# Tuning a nanobody against a Prevotellaceae PH domain protein

The binder covers a stretch of β-sheet and the neighbouring helical surface on a PH domain protein from Prevotellaceae. Methionines and valines line the sheet, with charged side chains around them. Every structure here is generated by a model, and every effect on binding is predicted by scoring those interfaces, not measured.

Target sequence, possibly one domain of the protein: MLHTSYIFTQERGEQLLVIDRGRLARRQVVRLSEVVKVMPMKRLGGLSRFVMVVYGSDRMVAVEPENEDAFCKELMKRLKAYDETNE

Starting nanobody: QVQLQESGGGLVQAGGSLRLSCAAAGRTSSIYFMGWFRQAPGKEREFVGTMSWSSGTTYYADSVKGRFIISRDNAKNTVYLQMNSLKPEDTAVYYCAAITSRRDYDYGPGYWGQGTQVTVSS

Computed backbone of the complex, before any changes:
């Protein structure tokens, strides 16, 4: 797979996950306030894994971070922090 | 609380078809997605496909695209998995799963059925 970046950032007080799949593809933006579920999964047939992020009313995005554990921990940390301040 | 009950598993020859059902009961208004996972002997449970409860939008694992179809009835509490062109590699226990709209910090979908065995003979 070519170059994909996963960036946790903040704009106007909104926590975001930006998925940048390279200059020929649109960036995907996931608002953390809309994330419902984070599900690490085994890719069928094998040797690789991915993380399914469920968000919005009916959206899912599959991401393949280099360090899955670190990515999931960071995302969960930000979700917990958001929920604590916006309860 | 959501309770899920699968049915429709069985033995089928390669190339055949089988239809699984999953009925949801309990607090079904909280369901966000319903879908299917499977677990072959000695393997990790793996994603098969899912459907949004509100819109009906589906998402499938690549290995089953074009062969498996998720649908639901008009009552909105039952989801089906139509499995066509079955291969021996599809042999597994198939589980229904539900994701509710309330965010939690567990990595699984939250609710599971007890599973139904599908065996595809060559």
């Amino acid at each position: 797979m070519l170059h994909t970046s996963y960036i946790f950032t903040q704009e106007r007080g909104e926590q975001l996950l930006v998925i940048d799949r390279g200059r020929l593809a649109r960036r995907q933006v996931v608002r953390l306030s809309e994330v419902v579920k984070v599900m690490p999964m085994k890719r069928l047939g094998g040797l690789s894994r991915f993380v399914m992020v469920v968000y919005g009313s009916d959206r899912m995005v599959a991401v393949e971070p280099e360090n899955e554990d670190a990515f999931c921990k960071e995302l969960m940390k930000r979700l917990k922090a958001y929920d604590e301040t916006n309860e | 609380q959501v309770q899920l009950q699968e049915s429709g598993g069985g033995l089928v020859q390669a190339g055949g078809s089988l239809r699984l059902s999953c009925a949801a009961a309990g607090r079904t208004s909280s369901i966000y997605f319903m879908g299917w996972f499977r677990q072959a002997p000695g393997k990790e449970r793996e994603f098969v496909g899912t459907m949004s409860w509100s819109s009906g939008t589906t998402y499938y694992a690549d290995s089953v695209k074009g062969r498996f179809i998720i649908s639901r009835d008009n009552a909105k509490n039952t989801v089906y998995l139509q499995m066509n062109s079955l291969k021996p590699e599809d042999t597994a226990v198939y589980y229904c799963a539900a994701i509710t709209s309330r965010r939690d910090y567990d990595y699984g979908p939250g609710y599971w059925g007890q599973g139904t065995q599908v065996t595809v003979s060559s």

Numbering runs sequentially along each chain, without an antibody numbering scheme. All replacements are in the binder. Each round is compared with the working design, the best so far, which begins as the starting nanobody.

## Round 1

What happens when CDR3 takes tyrosine 105 to tryptophan and tyrosine 107 to isoleucine?

Result: The pair is predicted to weaken binding. In the working design, Tyr105 rests against the target's Met76, Leu79 and Lys80 and hydrogen-bonds to Asp83, while Tyr107 lies against Pro40, Cys72 and Met76. The variant has no reliable pose, and neither replacement can be singled out.

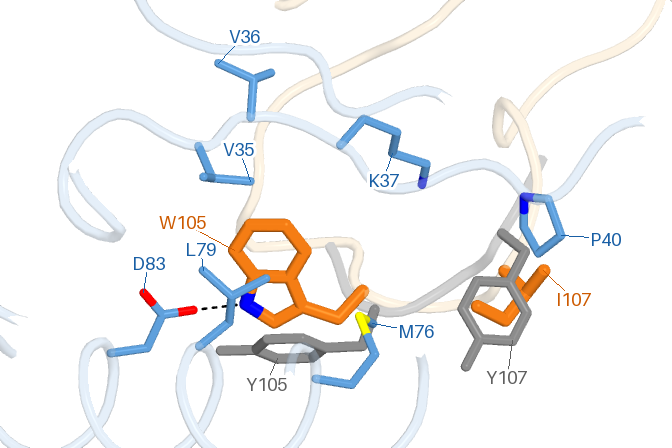
Tyrosine 105 to tryptophan and tyrosine 107 to isoleucine near Pro40, Met76 and Asp83, with old side chains gray, new ones orange and target residues blue. Only one of the repeated predictions is pictured each time, with dashes for its possible hydrogen bonds; the description keeps to bonds found in a majority of the models.

## Round 2

How does tyrosine 59 to threonine in CDR2 fare with tyrosine 107 to methionine?

Result: The variant scores below the working design and cannot be placed confidently. It gives up the rings that cover the target's Met52 and its Pro40 patch, and either loss could matter.

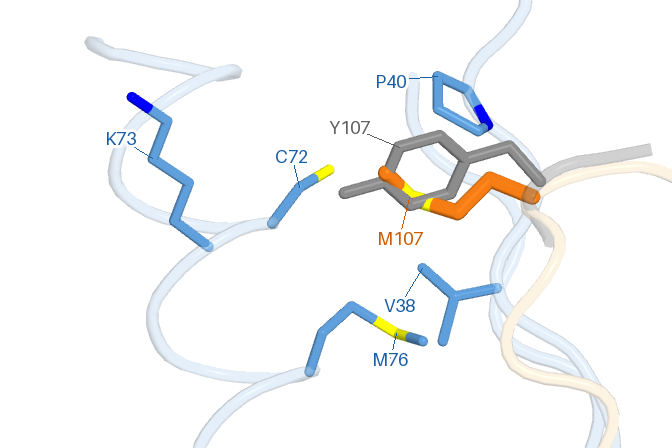
Tyrosine 107 to methionine near the target's Pro40, Cys72 and Met76.

## Round 3

What is the effect of aspartate 104 to methionine in CDR3?

Result: It is predicted to be deleterious. Asp104 forms a salt bridge with the target's Lys37, which uncharged methionine cannot reproduce. That is a plausible cause, though the new pose is uncertain.

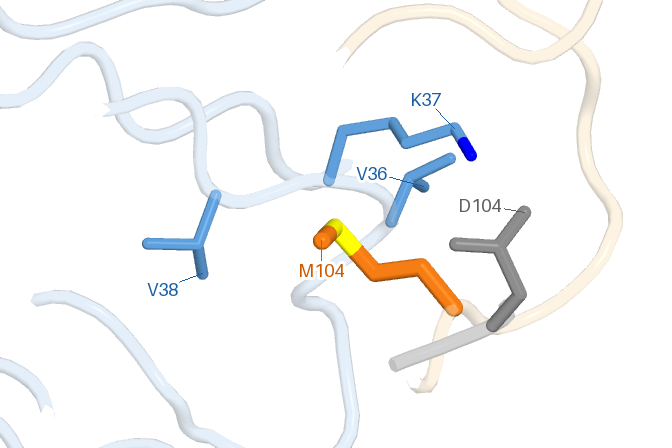
Aspartate 104 to methionine beside the target's Lys37.

## Round 4

What follows from serine 54 to alanine in CDR2 with proline 109 to valine in CDR3?

Result: Predicted binding weakens greatly. Ser54 only grazes the target's Ser57, whereas Pro109 sits against Met39. Proline also restricts the backbone, so its removal may loosen CDR3, but the paired change and uncertain pose leave this open.

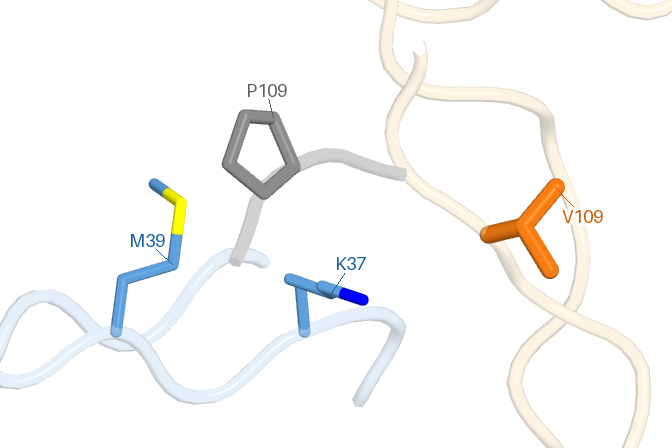
Proline 109 to valine, overlaid on the earlier pose, near the target's Lys37 and Met39.

## Round 5

How does serine 52 to lysine in CDR2 perform?

Result: It scores far below the working design, with no dependable pose. Ser52 sits just within reach of the target's Ser57 and Asp58. Although lysine could in principle pair with that aspartate, there may be no room for so long a side chain.

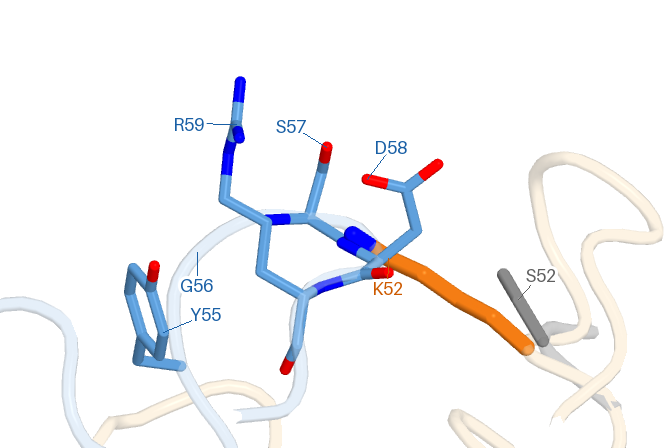
Serine 52 to lysine, overlaid on the earlier pose, near the target's Ser57 and Asp58.

## Round 6

What about serine 54 to glutamate with proline 109 to leucine?

Result: The pair is predicted to be strongly deleterious, and the complex is again unresolved. Leucine could in principle contact the target's Met39 but lacks proline's rigidity. Glutamate adds negative charge near the loop bearing the target's Asp58, so either could contribute.

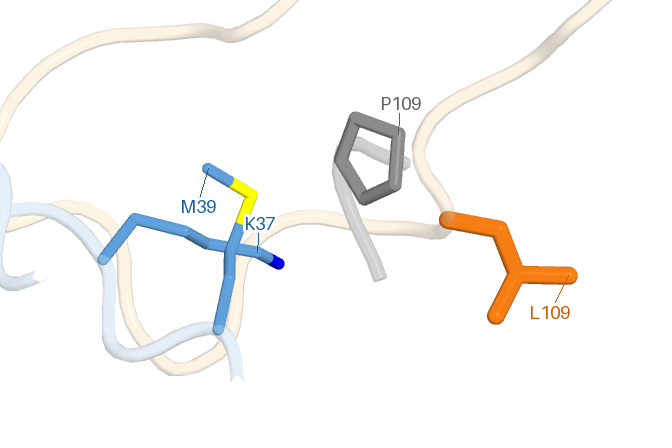
Proline 109 to leucine, overlaid on the earlier pose, near the target's Lys37 and Met39.

## Round 7

What comes of serine 55 to threonine in CDR2 with tyrosine 107 to arginine?

Result: Binding is predicted to weaken. Ser55 hydrogen-bonds to the target's Asp58; threonine keeps the hydroxyl but adds bulk. Arginine brings charge to a position facing a largely nonpolar patch. With no trustworthy pose, both remain suspects.

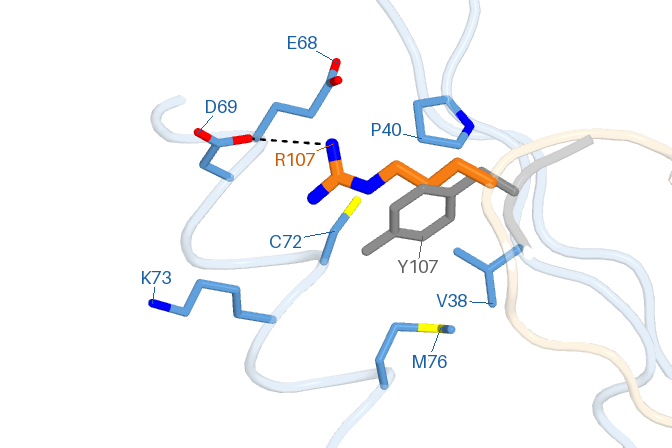
Tyrosine 107 to arginine near the target's Pro40, Asp69, Cys72 and Met76.

## Round 8

How does CDR3 respond to isoleucine 99 to arginine and arginine 103 to tryptophan?

Result: The variant scores far lower, and its placement is uncertain. Ile99 leans on the target's Lys37 and Met39, where arginine might meet charge repulsion. Arg103 hydrogen-bonds to the backbone of the target's Leu32 and Val35, touches Leu79 and forms a salt bridge with Asp83, a network tryptophan cannot match.

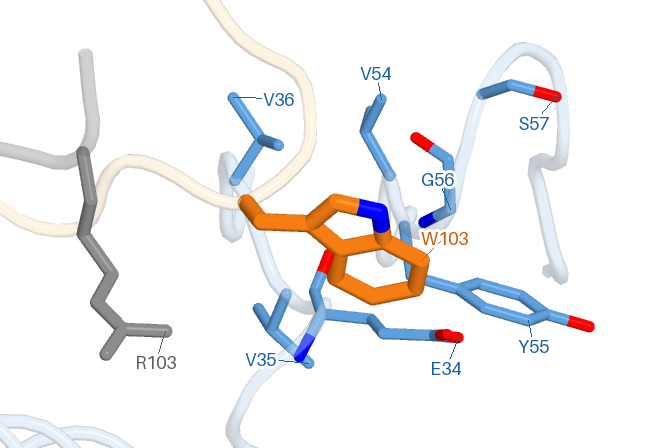
Arginine 103 to tryptophan, overlaid on the earlier pose, near the target's Val35, Val36 and Tyr55.

## Round 9

What does threonine 50 to tryptophan in CDR2 do?

Result: It is predicted to strengthen binding and enters the working design. Thr50 reaches only the target's Met60, while Trp50 spreads over Met39, Met52, Val54 and Met60. Flexible methionines mould well around aromatic rings, and this wider cover probably outweighs the contacts that binder Ser63 loses with Leu44 and Ile99 with Met39.

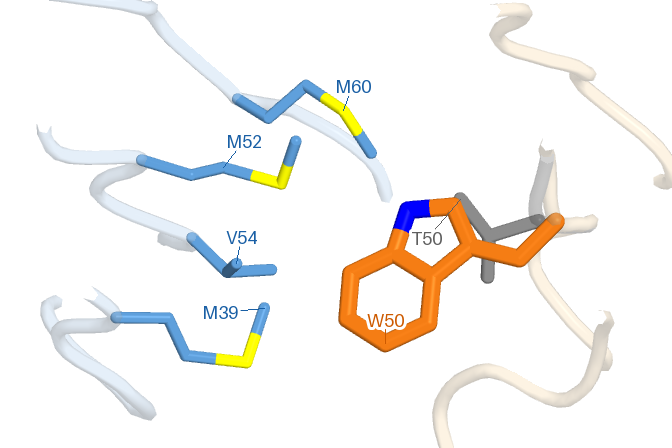
Threonine 50 to tryptophan among the target's Met39, Met52, Val54 and Met60.

## Round 10

What happens with serine 101 to histidine and tyrosine 107 to lysine, both in CDR3?

Result: The pair scores below the working design, which now carries Trp50. His101, like the serine, hardly reaches the target's Val36. Lys107 abandons Pro40, Cys72 and Met76 and merely brushes Val38 and Met39, making it the likelier cause.

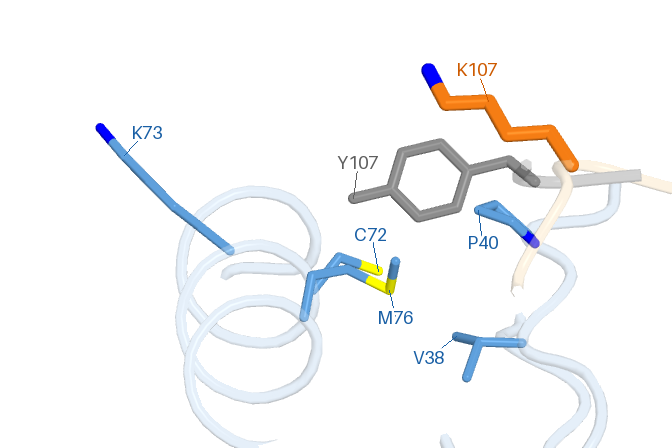
Tyrosine 107 to lysine near the target's Val38, Pro40, Cys72 and Met76.

## Round 11

How does aspartate 104 to tryptophan fare?

Result: It is predicted to weaken binding sharply. Trp104 gains a backbone hydrogen bond with the target's Val36, contacts Met76, Leu79 and Lys80, and hydrogen-bonds to Asp83. However, the Lys37 salt bridge disappears, and binder Tyr32 loses its hold on Val54, Tyr55 and Gly56. Together with round 3, this suggests that hydrophobic bulk cannot stand in for the charge.

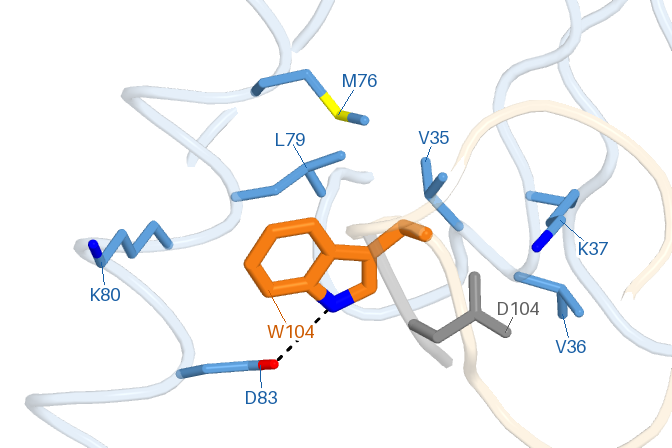
Aspartate 104 to tryptophan near the target's Lys37, Met76, Leu79 and Asp83.

## Round 12

What is the effect of tyrosine 59 to valine?

Result: The replacement is predicted to be deleterious. Tyr59 now lies against the target's Met60, and valine keeps that contact. Elsewhere, binder Phe47 leaves Met52 and hydrogen bonds from Tyr32 and Glu46 lapse. The ring may support its neighbours, though the local contacts do not explain the drop.

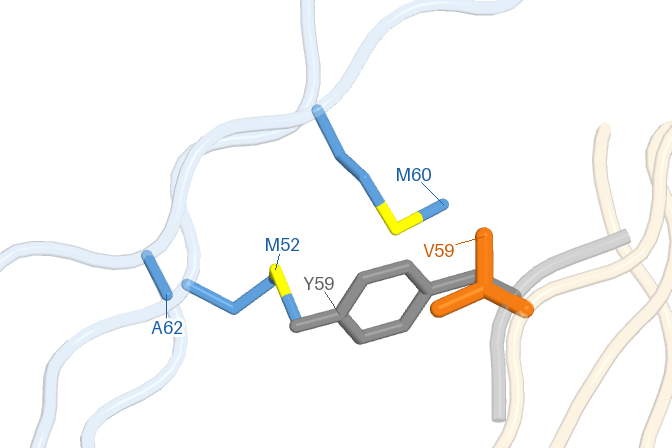
Tyrosine 59 to valine near the target's Met52 and Met60.

## Round 13

What follows from tyrosine 32 to arginine in CDR1?

Result: Predicted binding weakens. Tyr32 covers the target's Val36, Val54 and Ser57 and hydrogen-bonds to the backbone of Tyr55 and Gly56. Arginine keeps only the Ser57 contact, and a new salt bridge from binder Glu44 to Lys42 apparently does not compensate.

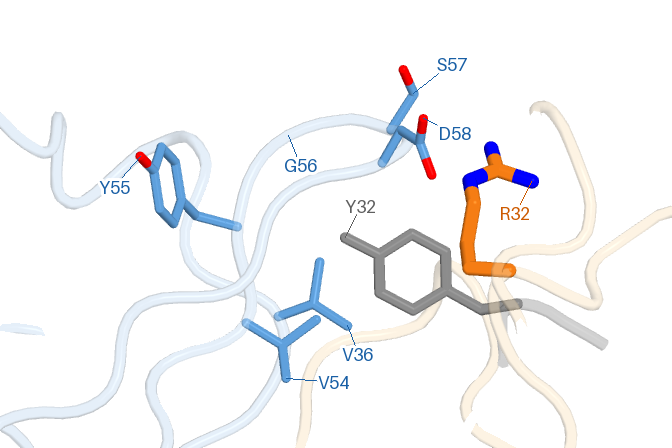
Tyrosine 32 to arginine near the target's Val36, Val54, Gly56 and Ser57.

## Round 14

How does arginine 103 to glycine perform with tyrosine 107 to leucine?

Result: The variant falls far below the working design in score and has no convincing pose. Glycine removes the side chain that engages the target's Leu32, Val35 and Asp83, while leucine offers Pro40 and Met76 less surface than a ring. Their shares cannot be separated.

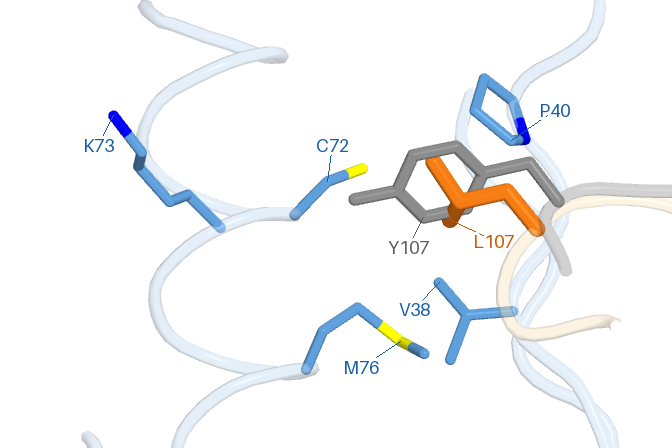
Tyrosine 107 to leucine near the target's Pro40, Cys72 and Met76.

## Round 15

What about tyrosine 32 to histidine with tyrosine 107 to asparagine?

Result: The combination is predicted to be highly deleterious. His32 retains the Gly56 hydrogen bond and the Ser57 contact but loses the target's Val36, Val54 and Tyr55. Asn107 leaves its patch and only skims Val38. Both smaller, more polar side chains probably leave nonpolar surface uncovered.

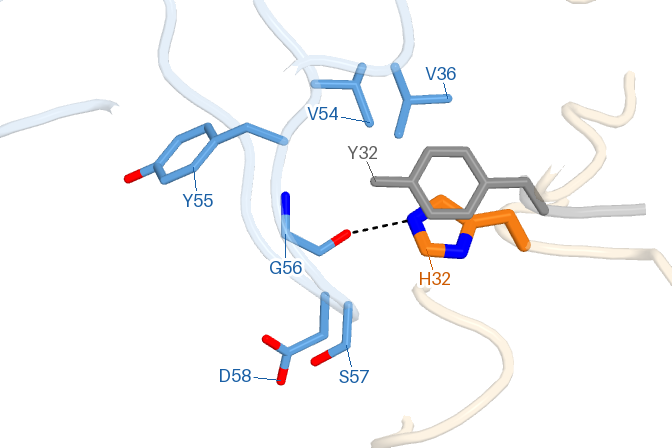
Tyrosine 32 to histidine near the target's Val36, Val54, Gly56 and Ser57.

## Round 16

What comes of aspartate 106 to asparagine and glycine 108 to leucine in CDR3?

Result: The pair is predicted to be beneficial, and both join Trp50 in the working design. Each position keeps its backbone hydrogen bond to the target's Lys37. Binder Tyr32 gains contact with Gly56 and Tyr59 bonds to Met60's backbone, while Trp50 loses Val54 and Phe33 loses Met60. Replacing flexible glycine may steady the loop, but the contacts give no clear explanation, and neither replacement is tested alone.

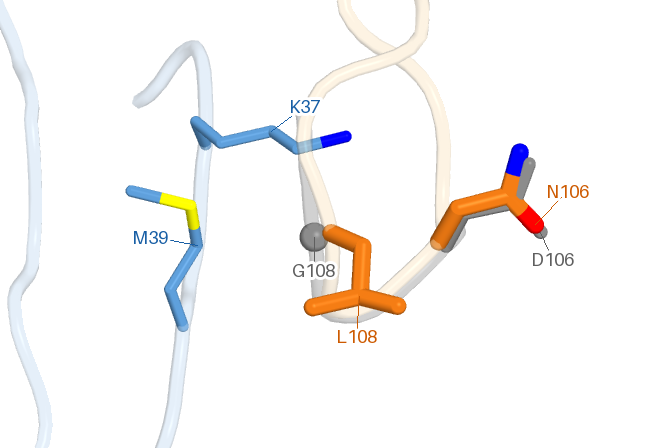
Aspartate 106 to asparagine and glycine 108 to leucine near the target's Lys37 and Met39.

## Round 17

What does tyrosine 105 to tryptophan do by itself?

Result: It scores far below the updated working design. Trp105 keeps tyrosine's partners, including the Asp83 hydrogen bond, and also reaches the target's Val35 and Val36. Yet binder Arg103 loses Leu79, and Thr57 and Tyr59 lose hydrogen bonds to Asp58. The larger ring may push the binder out of its fit.

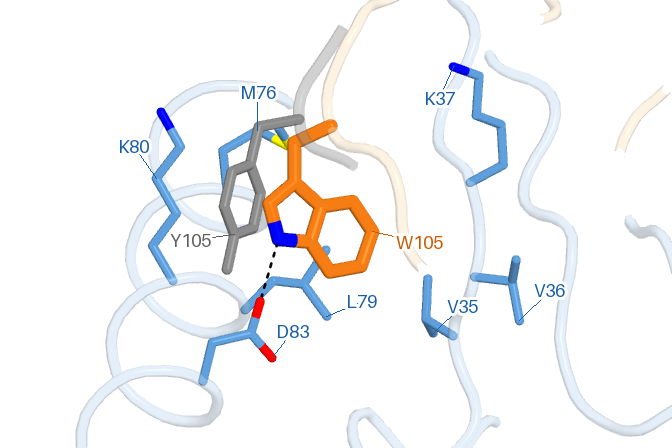
Tyrosine 105 to tryptophan near the target's Val35, Met76, Leu79 and Asp83.

## Round 18

How does serine 54 to asparagine fare with isoleucine 99 to threonine?

Result: A large loss of binding is predicted. Asn54 stays marginal beside the target's Ser57, while Thr99 scarcely meets Lys37, whose hydrocarbon stem suits isoleucine. Binder Trp50 also loses Met52. Poorer packing is plausible, but neither replacement is isolated.

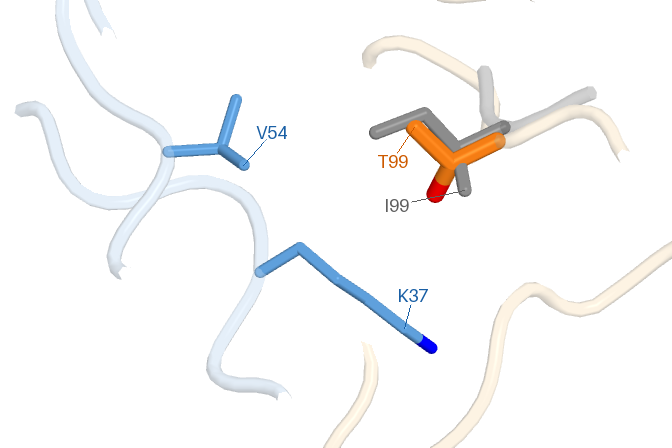
Isoleucine 99 to threonine near the target's Lys37 and Val54.

## The best design

The round 16 design is best overall, combining threonine 50 to tryptophan, aspartate 106 to asparagine and glycine 108 to leucine. It scores far above the start, with moderate confidence in its modelled interface.

Final sequence: QVQLQESGGGLVQAGGSLRLSCAAAGRTSSIYFMGWFRQAPGKEREFVGWMSWSSGTTYYADSVKGRFIISRDNAKNTVYLQMNSLKPEDTAVYYCAAITSRRDYNYLPGYWGQGTQVTVSS

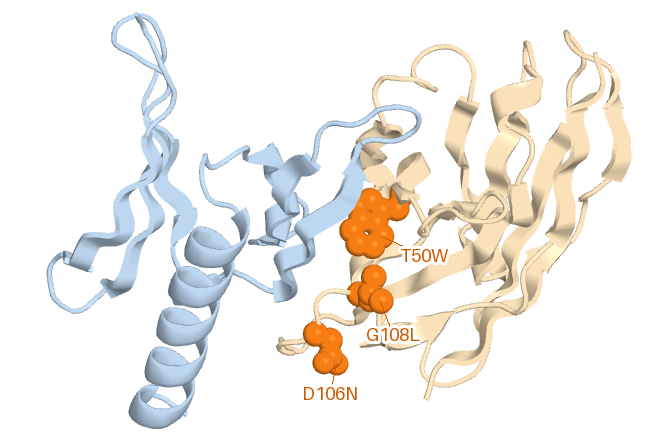
The whole final complex, with the target pale blue, the binder pale orange and side chains that differ from the start as orange spheres.

## What this target wants from a binder

The predictions favor aromatic cover on the sheet: binder Trp50 over the target's Met39, Met52 and Met60, Tyr59 beside Met60, and Tyr32 on Val36 and Val54. Toward the helical surface they favor Tyr105 against Met76 and Leu79, and Tyr107 by Pro40 and Cys72, although Tyr107 is only ever replaced alongside another residue.

They also favor matched charges, with binder Asp104 facing Lys37 and Arg103 facing Asp83, and small hydroxyl side chains at 52, 55 and 57 around Asp58. Asn106 and Leu108 are favored as a pair, their backbones bonded to Lys37. Ile99 and Pro109 seem worth keeping, on evidence from paired replacements only.

The predictions argue against hydrophobic side chains at 104, tryptophan at 105, lysine at 52, and trading the interface tyrosines for smaller or charged residues. Extra contacts appear to help only when the surrounding interactions largely survive.